# A nanobody interface on a Bacteroidota acylphosphatase

The target was an acylphosphatase from Bacteroidota, and the binder was a nanobody. Residues are numbered sequentially along each chain.

Target sequence: MEHINITISGRVQGVWFRKYTQTQAIKLGIKGFVKNLPDGSVYAEAEAEQPILDRFIAWCYVGSPLSSVKEVKWEQGDVQHFSAFEIR

Starting nanobody: QVQLQESGGGLVQPGGSLRLSCAASGDVFSIVLQGWYRQSPGKQRELVATIYIDGNTRHVYSVKGRFTISRENAKNAWYLQMNSLKPEDTGVYYCHAVDRSLEASWGQGTQVTVSS

Predicted structure:
């Protein structure tokens, strides 16, 4: 069980990014959350086994259909034991 | 599509070193992550290490400090430097890539045997 903090930048707000992120996370069995930040980026925290998190990170580079992802930054964090994947 | 080919496997004594290479061809600009998996006798294929599009890397705990994944973008290649090899590292090593369509590609595998 691993925890990652992810910041996604580019044209990533107003393009259904958080909804698509939640859909992918549920499909992969990932717990955590996703939210918009004031600077125009999207921030997520995700918890799963590393191979599953790798698939989630790969998705973040693609993003939602109308998005244009410029950069994905992530780091390991402490496990929080989220019970669901929420949009905040 | 992306095609992957491993090389560099072989027989080595415990404590020895090997360097695995993966060469990618085809739609290589679509790759968003690259990695190495291995399959030990009687076990499922397992992750060894990943390198991401931004250059960050992760290694599973059992190989951390001994194995290092690296990449040469100009050659469309990535590597696994394996040091301090143990008999437990014996298995078939597969290079792995995920593209922008979220499709996984695998090589055919290269055998690594660590035995005295």
């Amino acid at each position: 069980m691993e925890h990652i903090n992810i910041t996604i930048s580019g044209r990533v707000q107003g393009v259904w990014f958080r909804k698509y992120t939640q859909t992918q996370a549920i499909k992969l069995g990932i717990k955590g959350f996703v939210k918009n930040l004031p600077d125009g980026s999207v921030y997520a925290e995700a918890e799963a086994e590393q191979p599953i998190l790798d698939r989630f990170i790969a998705w973040c580079y693609v993003g939602s259909p109308l998005s244009s992802v410029k950069e994905v930054k992530w780091e390991q964090g402490d496990v929080q034991h989220f019970s669901a994947f929420e949009i905040r | 599509q992306v095609q992957l080919q491993e090389s560099g496997g072989g027989l080595v004594q415990p404590g020895g070193s090997l360097r695995l290479s993966c060469a990618a061809s085809g739609d290589v600009f679509s790759i968003v992550l690259q990695g190495w998996y291995r399959q030990s006798p009687g076990k499922q294929r397992e992750l060894v290490a990943t390198i991401y599009i931004d250059g960050n890397t992760r290694h599973v705990y059992s190989v951390k400090g001994r194995f290092t994944i690296s990449r040469e973008n100009a050659k469309n290649a990535w590597y696994l430097q394996m040091n301090s090899l143990k008999p437990e590292d014996t298995g078939v090593y597969y290079c792995h890539a995920v593209d922008r369509s979220l499709e996984a590609s695998w090589g055919q595998g290269t055998q690594v045997t660590v035995s005295s």

Every structure and every outcome described here was computed, and none was measured, so all statements about binding are predictions.

## CDR1, T50 and L102 against the target's helices

The first candidate combined L33R in CDR1 with L102T in CDR3. In the starting design, L33 lay against target D54 and A58. L102 rested on target A58 and W59, and its backbone hydrogen-bonded to target R55. The predicted effect of the pair on binding was strongly detrimental, and the starting design remained the parent. The model could not place the variant reliably, so no new contacts can be described. One likely factor is that T102 offered less hydrophobic surface than leucine, but the two replacements were not separated.

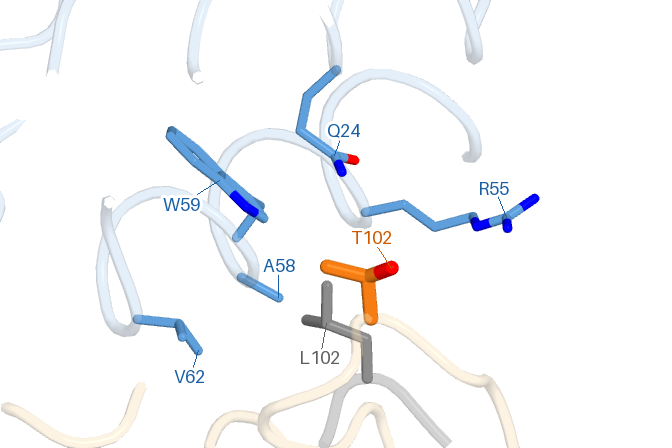
Close-up of L102T, with the old side chain in gray, the new one in orange and target residues, including R55, A58, W59 and V62, in blue. Only one of the repeated predictions is pictured each time, with dashes for its possible hydrogen bonds; some don't hold up in repeat predictions, and the text doesn't count them.

The second candidate paired T50K in CDR2 with L102F. T50 touched target D54 and hydrogen-bonded to it, while L102 had the contacts just described. Verdict on this variant: a severely impaired binder, by prediction. The parent was unchanged. Again the model settled on no dependable arrangement. Both new side chains were much larger than the ones they replaced, so crowding is a reasonable inference, even though lysine's charge might have been expected to suit target D54.

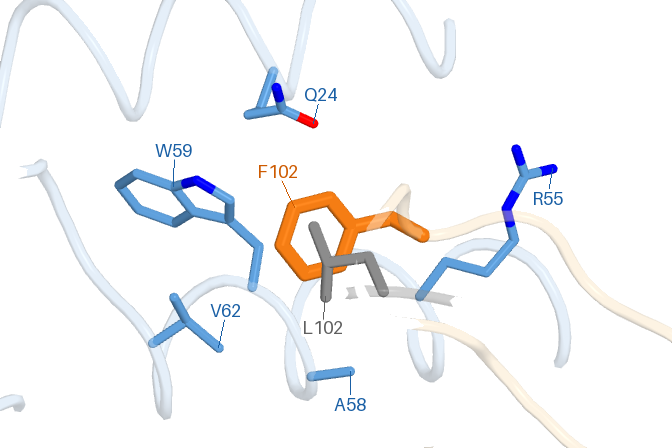
Close-up of L102F beside target residues R55, A58, W59 and V62.

The next candidate carried V32F in CDR1 and D54Y in CDR2. V32 sat against target A58 and Y61. The binder's own D54 only grazed target Y61 and V72. With V32F and D54Y together, the binder ended up binding far worse in the model, and the parent was kept. No trustworthy placement emerged here either. Both replacements added an aromatic ring, and the extra bulk may have been hard to accommodate.

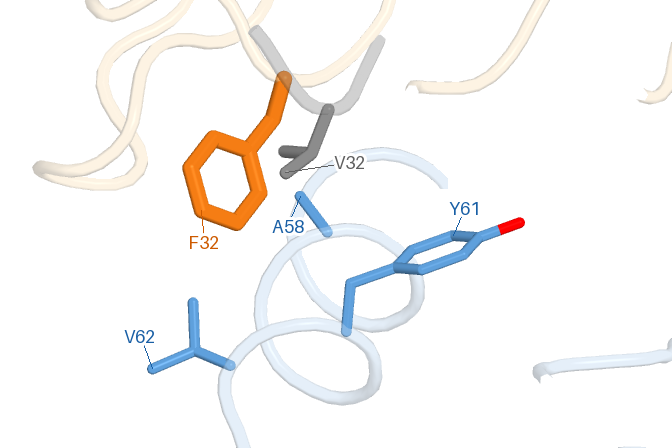
Close-up of V32F beside target residues A58, Y61 and V62.

A related candidate kept D54Y but used V32L in place of the phenylalanine. The parent's contacts at both positions were those given above. The way I see it, this pair was a predicted loss for binding, a plain one rather than a large one, and the parent stood. L32 touched target A58 and V62, and Y54 lay against target Y61, but the whole binder shifted. Y37 gained contacts with target Q50 and P51 and a hydrogen bond to target D54. In exchange, T50 lost its contact and hydrogen bond with target D54, and L47 lost target P51. The added bulk may have forced this exchange. Since D54Y was common to both candidates, the comparison suggests that leucine at 32 was less disruptive than phenylalanine.

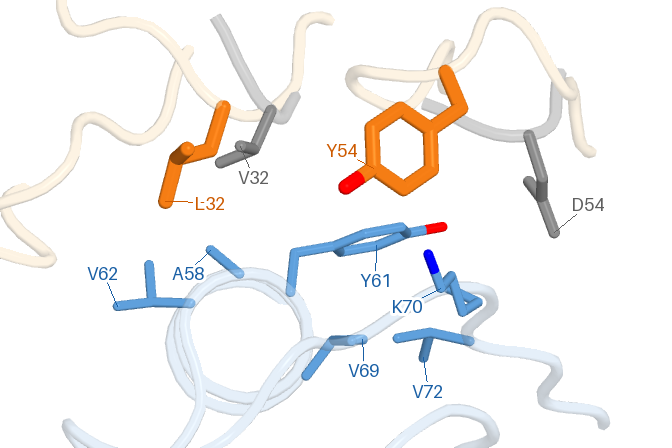
Close-up of V32L and D54Y beside target residues including A58, Y61, V62 and V72.

## Contacts spread across the three loops

The following candidate joined L33R to two CDR2 replacements, Y52H and I53L. L33 touched target D54 and A58. Y52 hydrogen-bonded to target D54 and lay against D54, I57 and W74, and I53 rested on target Y61. The predicted effect on binding was strongly detrimental, and the parent was retained. The variant had no reliable placement. Histidine has a smaller ring than tyrosine and lacks its hydroxyl, which may have weakened the centre of CDR2. L33R had now appeared in two severe losses, but never alone.

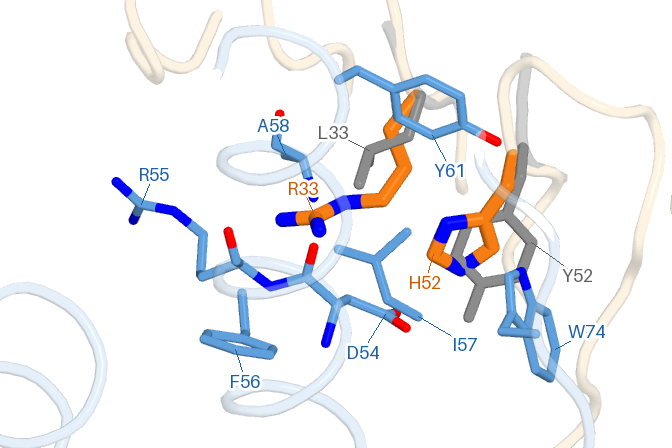
Close-up of Y52H and L33R, the variant laid onto the earlier design's pose, beside target residues including D54, I57, A58, Y61 and W74.

I53V was then tested with R100H in CDR3. I53 lay against target Y61, and the side chain of R100 hydrogen-bonded to the backbone of the same target residue. Verdict: an impaired binder in the predictions, so the parent did not change. V53 kept its contact with Y61. H100 no longer made the hydrogen bond and only skimmed target V62. The lost bond is the most visible candidate cause, because histidine is shorter than arginine, but a contribution from I53V cannot be excluded.

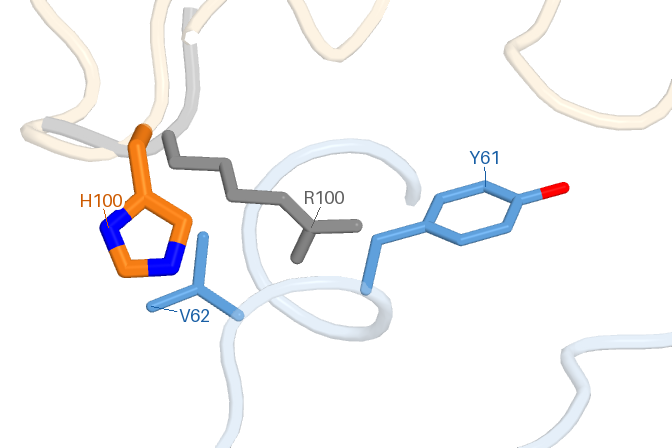
Close-up of R100H beside target residues Y61 and V62.

Three side chains were shortened together in L33S, N56S and V98G. L33 touched target D54 and A58, N56 lay against target W74, and V98 came only marginally near target R55 and A58. With these three replacements the binder ended up binding far worse, according to the model, and the parent was kept. No dependable placement was found. Loss of side-chain surface at all three positions is a plausible explanation, though their shares remain unknown.

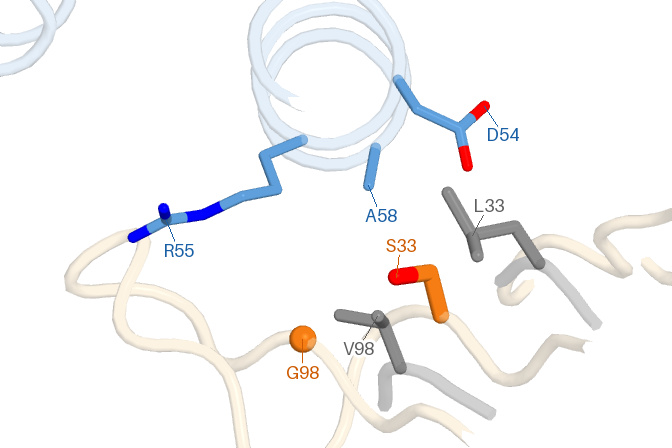
Close-up of L33S and V98G beside target residues D54, R55 and A58.

## CDR2 along the target's strand residues

This candidate paired N56Q with R58Y. N56 touched target W74. R58 formed a salt bridge with target E2, hydrogen-bonded to target Q50 and lay against Q50 and W74. The way I see it, the pair was a large predicted gain for binding, and both replacements were carried forward in a new parent. The side chain of Q56 hydrogen-bonded to the backbone of W74 while still touching that residue. Y58 gave up the salt bridge but hydrogen-bonded to E2 and lay against target Q50 and Q76. Glutamine's extra length and tyrosine's mix of aromatic surface and hydroxyl plausibly suited this region, but the gain belongs to the pair.

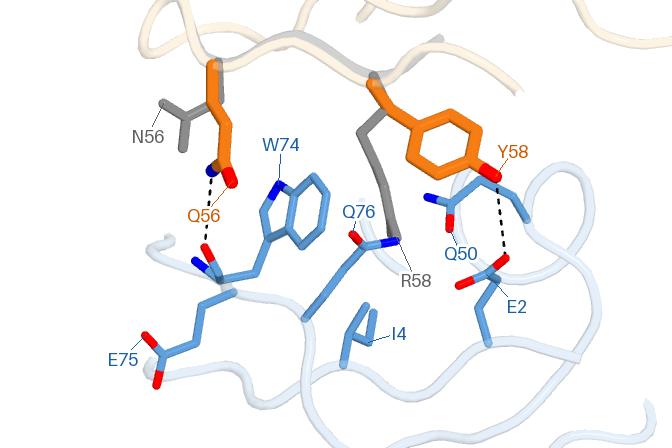
Close-up of R58Y and N56Q beside target residues including E2, Q50, W74 and Q76.

V32I and I53R were tried next on this parent. V32 touched target A58 and Y61, and I53 touched Y61. The predicted effect on binding was neutral, and neither replacement was adopted. I32 kept A58 but not Y61, R53 still lay against Y61, and V98 lost its contact with A58. Arginine's long carbon chain may have let it stand in for isoleucine at the edge of CDR2.

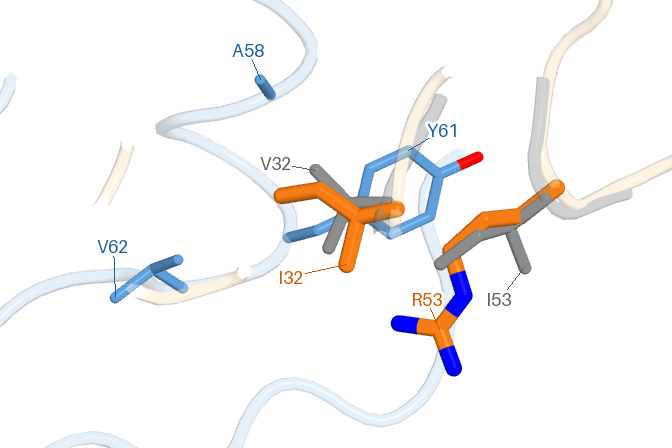
Close-up of V32I and I53R beside target residues A58, Y61 and V62.

Two aromatic residues entered CDR2 with I53W and Q56F. I53 rested on target Y61, while Q56 touched W74 and hydrogen-bonded to its backbone. Verdict: a severely impaired binder, as predicted, and the parent was unchanged. W53 held no lasting contact with the target. F56 still lay against W74 but could not replace the hydrogen bond, because its side chain is nonpolar. That loss probably mattered, alongside the failure of tryptophan to keep the Y61 contact.

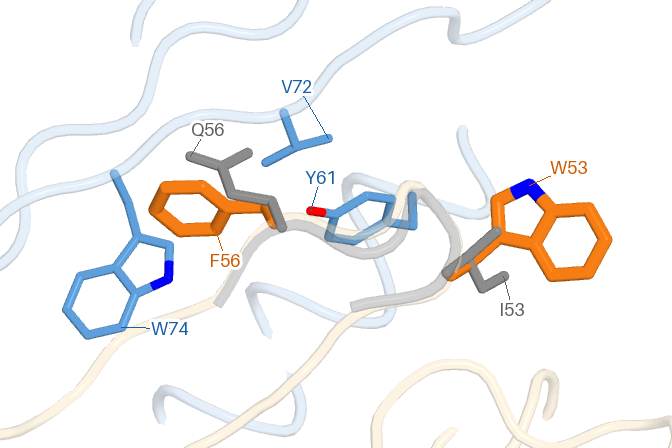
Close-up of Q56F and I53W, the old binder laid onto the new pose, beside target residues Y61, V72 and W74.

## The tip of CDR2 and the end of CDR3

D54N in CDR2 was combined with A104D in CDR3. The binder's D54 only brushed target Y61 and V72, and A104 had no lasting contact. With D54N and A104D, the binder ended up binding better in the predictions, and both replacements entered the new parent. The side chain of N54 hydrogen-bonded to the backbone of target V72, and D104 formed a salt bridge with target R55. V98 lost its contact with A58. The new polar contacts plausibly outweighed that loss, with opposite charges accounting for the one at 104.

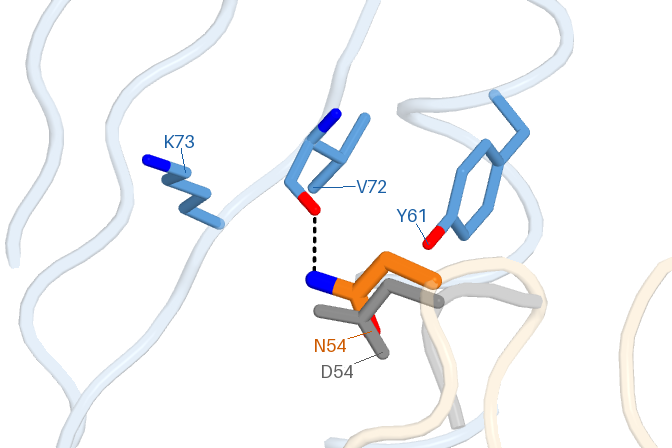
Close-up of D54N beside target residues Y61, V72 and K73.

T50V and Y58F each removed a hydroxyl group from CDR2. T50 touched target D54 and hydrogen-bonded to it. Y58 hydrogen-bonded to target E2 and lay against Q50 and W74. The way I see it, this was a predicted loss for binding, and the parent was kept. V50 still touched D54, and F58 still touched Q50 and W74, but both hydrogen bonds were gone. Because the other contacts survived, the missing hydroxyls are the likeliest cause, without showing which one mattered more.

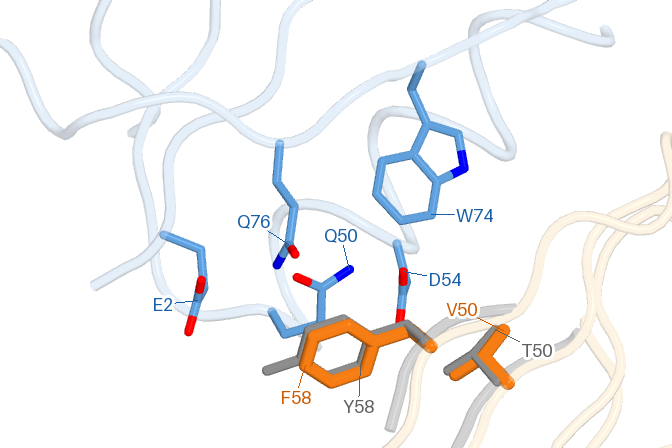
Close-up of Y58F and T50V beside target residues E2, Q50, D54, W74 and Q76.

The next candidate held V32I and Q34L in CDR1 and D104E in CDR3. V32 touched target A58 and Y61, Q34 had no lasting contact, and D104 was in a salt bridge with target R55. The predicted effect on binding was favorable, and all three replacements were carried into a new parent. I32 kept both of its neighbours, L34 still made no lasting contact, and E104 preserved the salt bridge. V98 regained A58 and L102 added target V62, although the backbone of L102 lost its hydrogen bond to R55. The wider hydrophobic contact in CDR3 may have helped, but the contacts do not show which replacement was responsible.

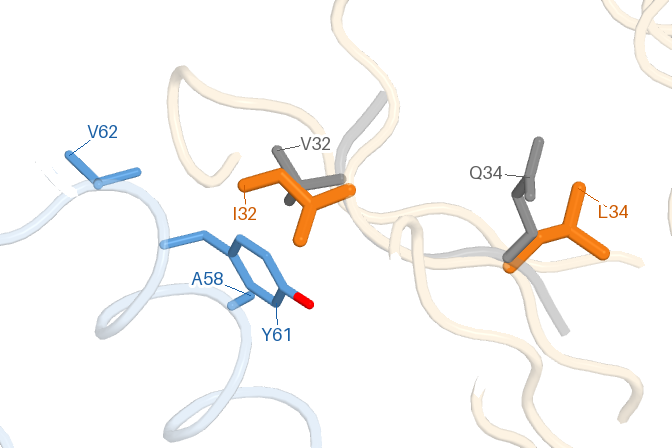
Close-up of V32I and Q34L beside target residues A58, Y61 and V62.

I53R returned on this parent, together with N54D. I53 touched target Y61, and the side chain of N54 hydrogen-bonded to the backbone of target V72. Verdict: an impaired binder, by prediction, and the parent stood. R53 kept its contact with Y61, whereas the binder's D54 merely grazed Y61 and V72. The lost hydrogen bond is the likelier reason, since I53R had been part of a neutral pair earlier, though on a different parent.

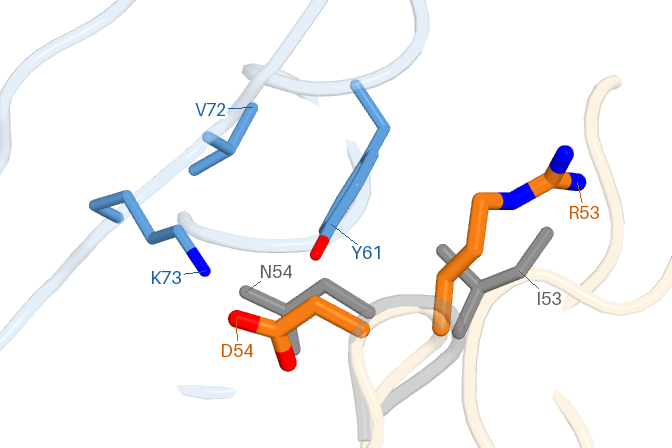
Close-up of N54D and I53R beside target residues Y61, V72 and K73.

## The centre of CDR2, its neighbours and L102

Y52K was paired with L102R. Y52 hydrogen-bonded to target Q50 and D54 and lay against D54, I57 and W74. L102 touched A58, W59 and V62. With both replaced, the binder ended up binding far worse in the model, and the parent was retained. The variant could not be placed with any confidence. Exchanging an aromatic and a hydrophobic side chain for two charged ones probably cost much of the nonpolar contact, but the pair leaves the blame undivided.

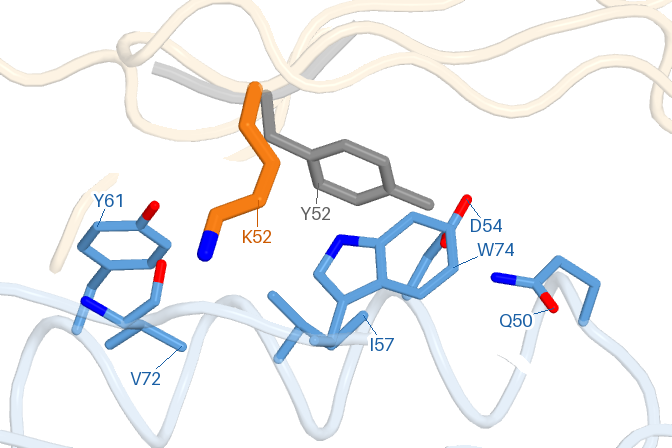
Close-up of Y52K, the variant laid onto the earlier design's pose, beside target residues including Q50, D54, I57 and W74.

Another candidate combined F29D in CDR1 with N54D and E104D. F29 had no lasting contact, N54 hydrogen-bonded to the backbone of target V72, and E104 formed a salt bridge with target R55. The way I see it, the trio was a predicted loss for binding, and the parent did not change. D29 remained without lasting contact, and D104 kept the salt bridge. The backbone of L102 regained its hydrogen bond to R55, but V98 lost A58 and the binder's D54 only skimmed Y61 and V72. Losing the N54 hydrogen bond is again a plausible cause, though not an isolated one.

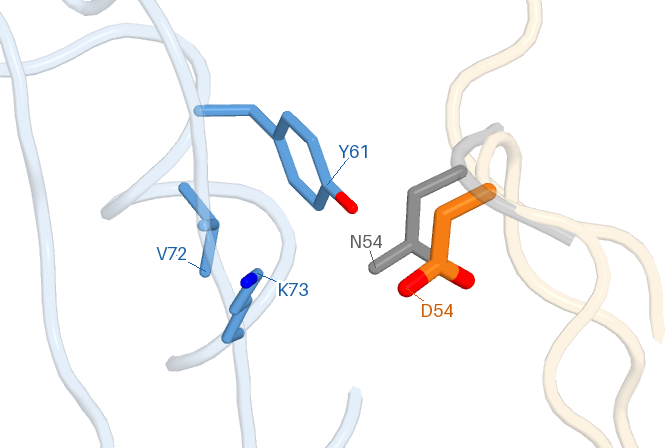
Close-up of N54D beside target residues Y61, V72 and K73.

Q56L, Y58V and L102M were introduced together. Q56 touched target W74 and hydrogen-bonded to its backbone. Y58 hydrogen-bonded to E2 and lay against Q50, W74 and Q76, while L102 touched A58, W59 and V62. The predicted effect on binding was strongly detrimental, and the parent was kept. L56 retained only the contact with W74, V58 retained Q50 and W74, and M102 kept all three of its neighbours. E104 gained further contact with R55, but Y52 lost its hydrogen bond to Q50 and V98 lost A58. The nonpolar side chains at 56 and 58 could not make the lost hydrogen bonds, which probably explains part of the decline.

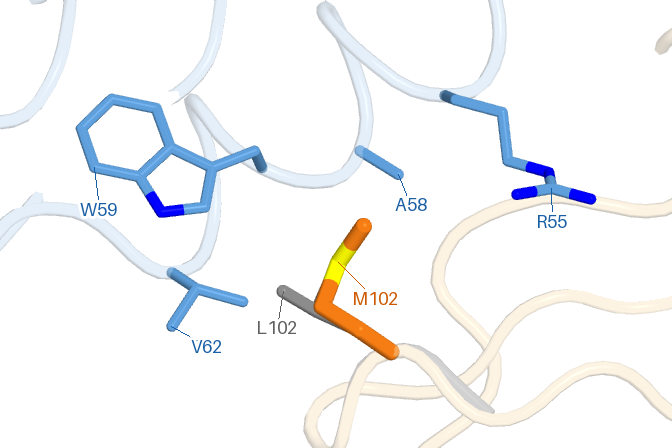
Close-up of L102M beside target residues R55, A58, W59 and V62.

N54D was also tried with Y58F. N54 hydrogen-bonded to the backbone of target V72. Y58 hydrogen-bonded to E2 and lay against Q50, W74 and Q76. Verdict: an impaired binder in the predictions, leaving the parent in place. The binder's D54 only grazed Y61 and V72. F58 touched E2, Q50 and Q76, but lost W74 and the hydrogen bond to E2. The loss of two polar links is the likely reason, and their separate weights are unknown.

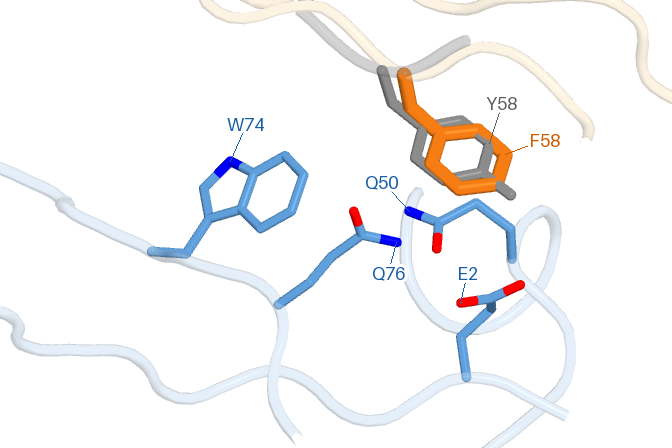
Close-up of Y58F beside target residues E2, Q50, W74 and Q76.

## The assembled interface

The best design overall was the parent that had gained V32I, Q34L and D104E. Relative to the starting nanobody it carried V32I, Q34L, D54N, N56Q, R58Y and A104E, and it was predicted to bind far better.

Final nanobody: QVQLQESGGGLVQPGGSLRLSCAASGDVFSIILLGWYRQSPGKQRELVATIYINGQTYHVYSVKGRFTISRENAKNAWYLQMNSLKPEDTGVYYCHAVDRSLEESWGQGTQVTVSS

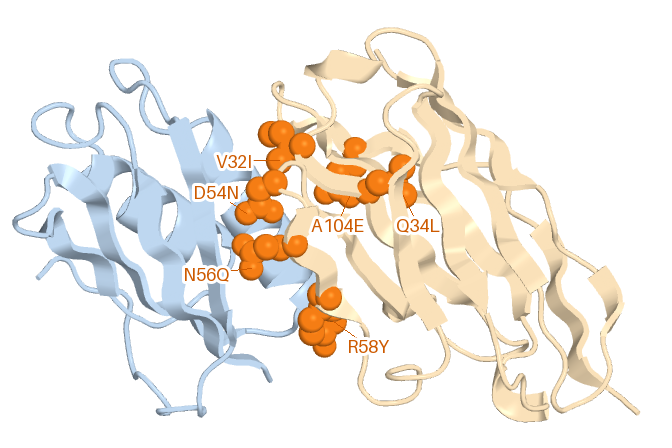
The whole final complex, with the target in pale blue, the binder in pale orange and the side chains that differ from the start as orange spheres.

## What this target asks of a binder

The predictions favor a CDR2 that combines aromatic surface with well-placed polar groups. Y52 appeared central, touching target D54, I57 and W74, and both designs that replaced it fell far behind. At 58, tyrosine offered aromatic contact and a hydrogen bond to target E2; phenylalanine and valine lost that bond and appeared only in weaker designs. At 56, glutamine could touch W74 and hydrogen-bond to its backbone, which phenylalanine and leucine could not. T50 is best kept small and able to hydrogen-bond to target D54. Asparagine at 54 is favored for its link to the backbone of V72, since every return to aspartate lost that link in a weaker design. Position 53 was more tolerant: valine and arginine kept the contact with Y61, while tryptophan did not.

Around target A58, the predictions favor compact hydrophobic side chains: valine or isoleucine at 32, and leucine at 33 and 102. Polar, charged or bulkier choices there appeared in losing designs, and even methionine at 102 did so despite keeping its contacts. An acid at 104 suits target R55, with no clear preference between aspartate and glutamate.

Some doubt remains throughout, because replacements were always tested in groups. The value of Q34L is unexplained by contacts, and R100, whose replacement accompanied an early loss, is not among the contacts of the final interface. The safest course the predictions support is to keep the hydrophobic centre, preserve the polar links around it, and avoid excess bulk or stray charge where the binder meets the helices.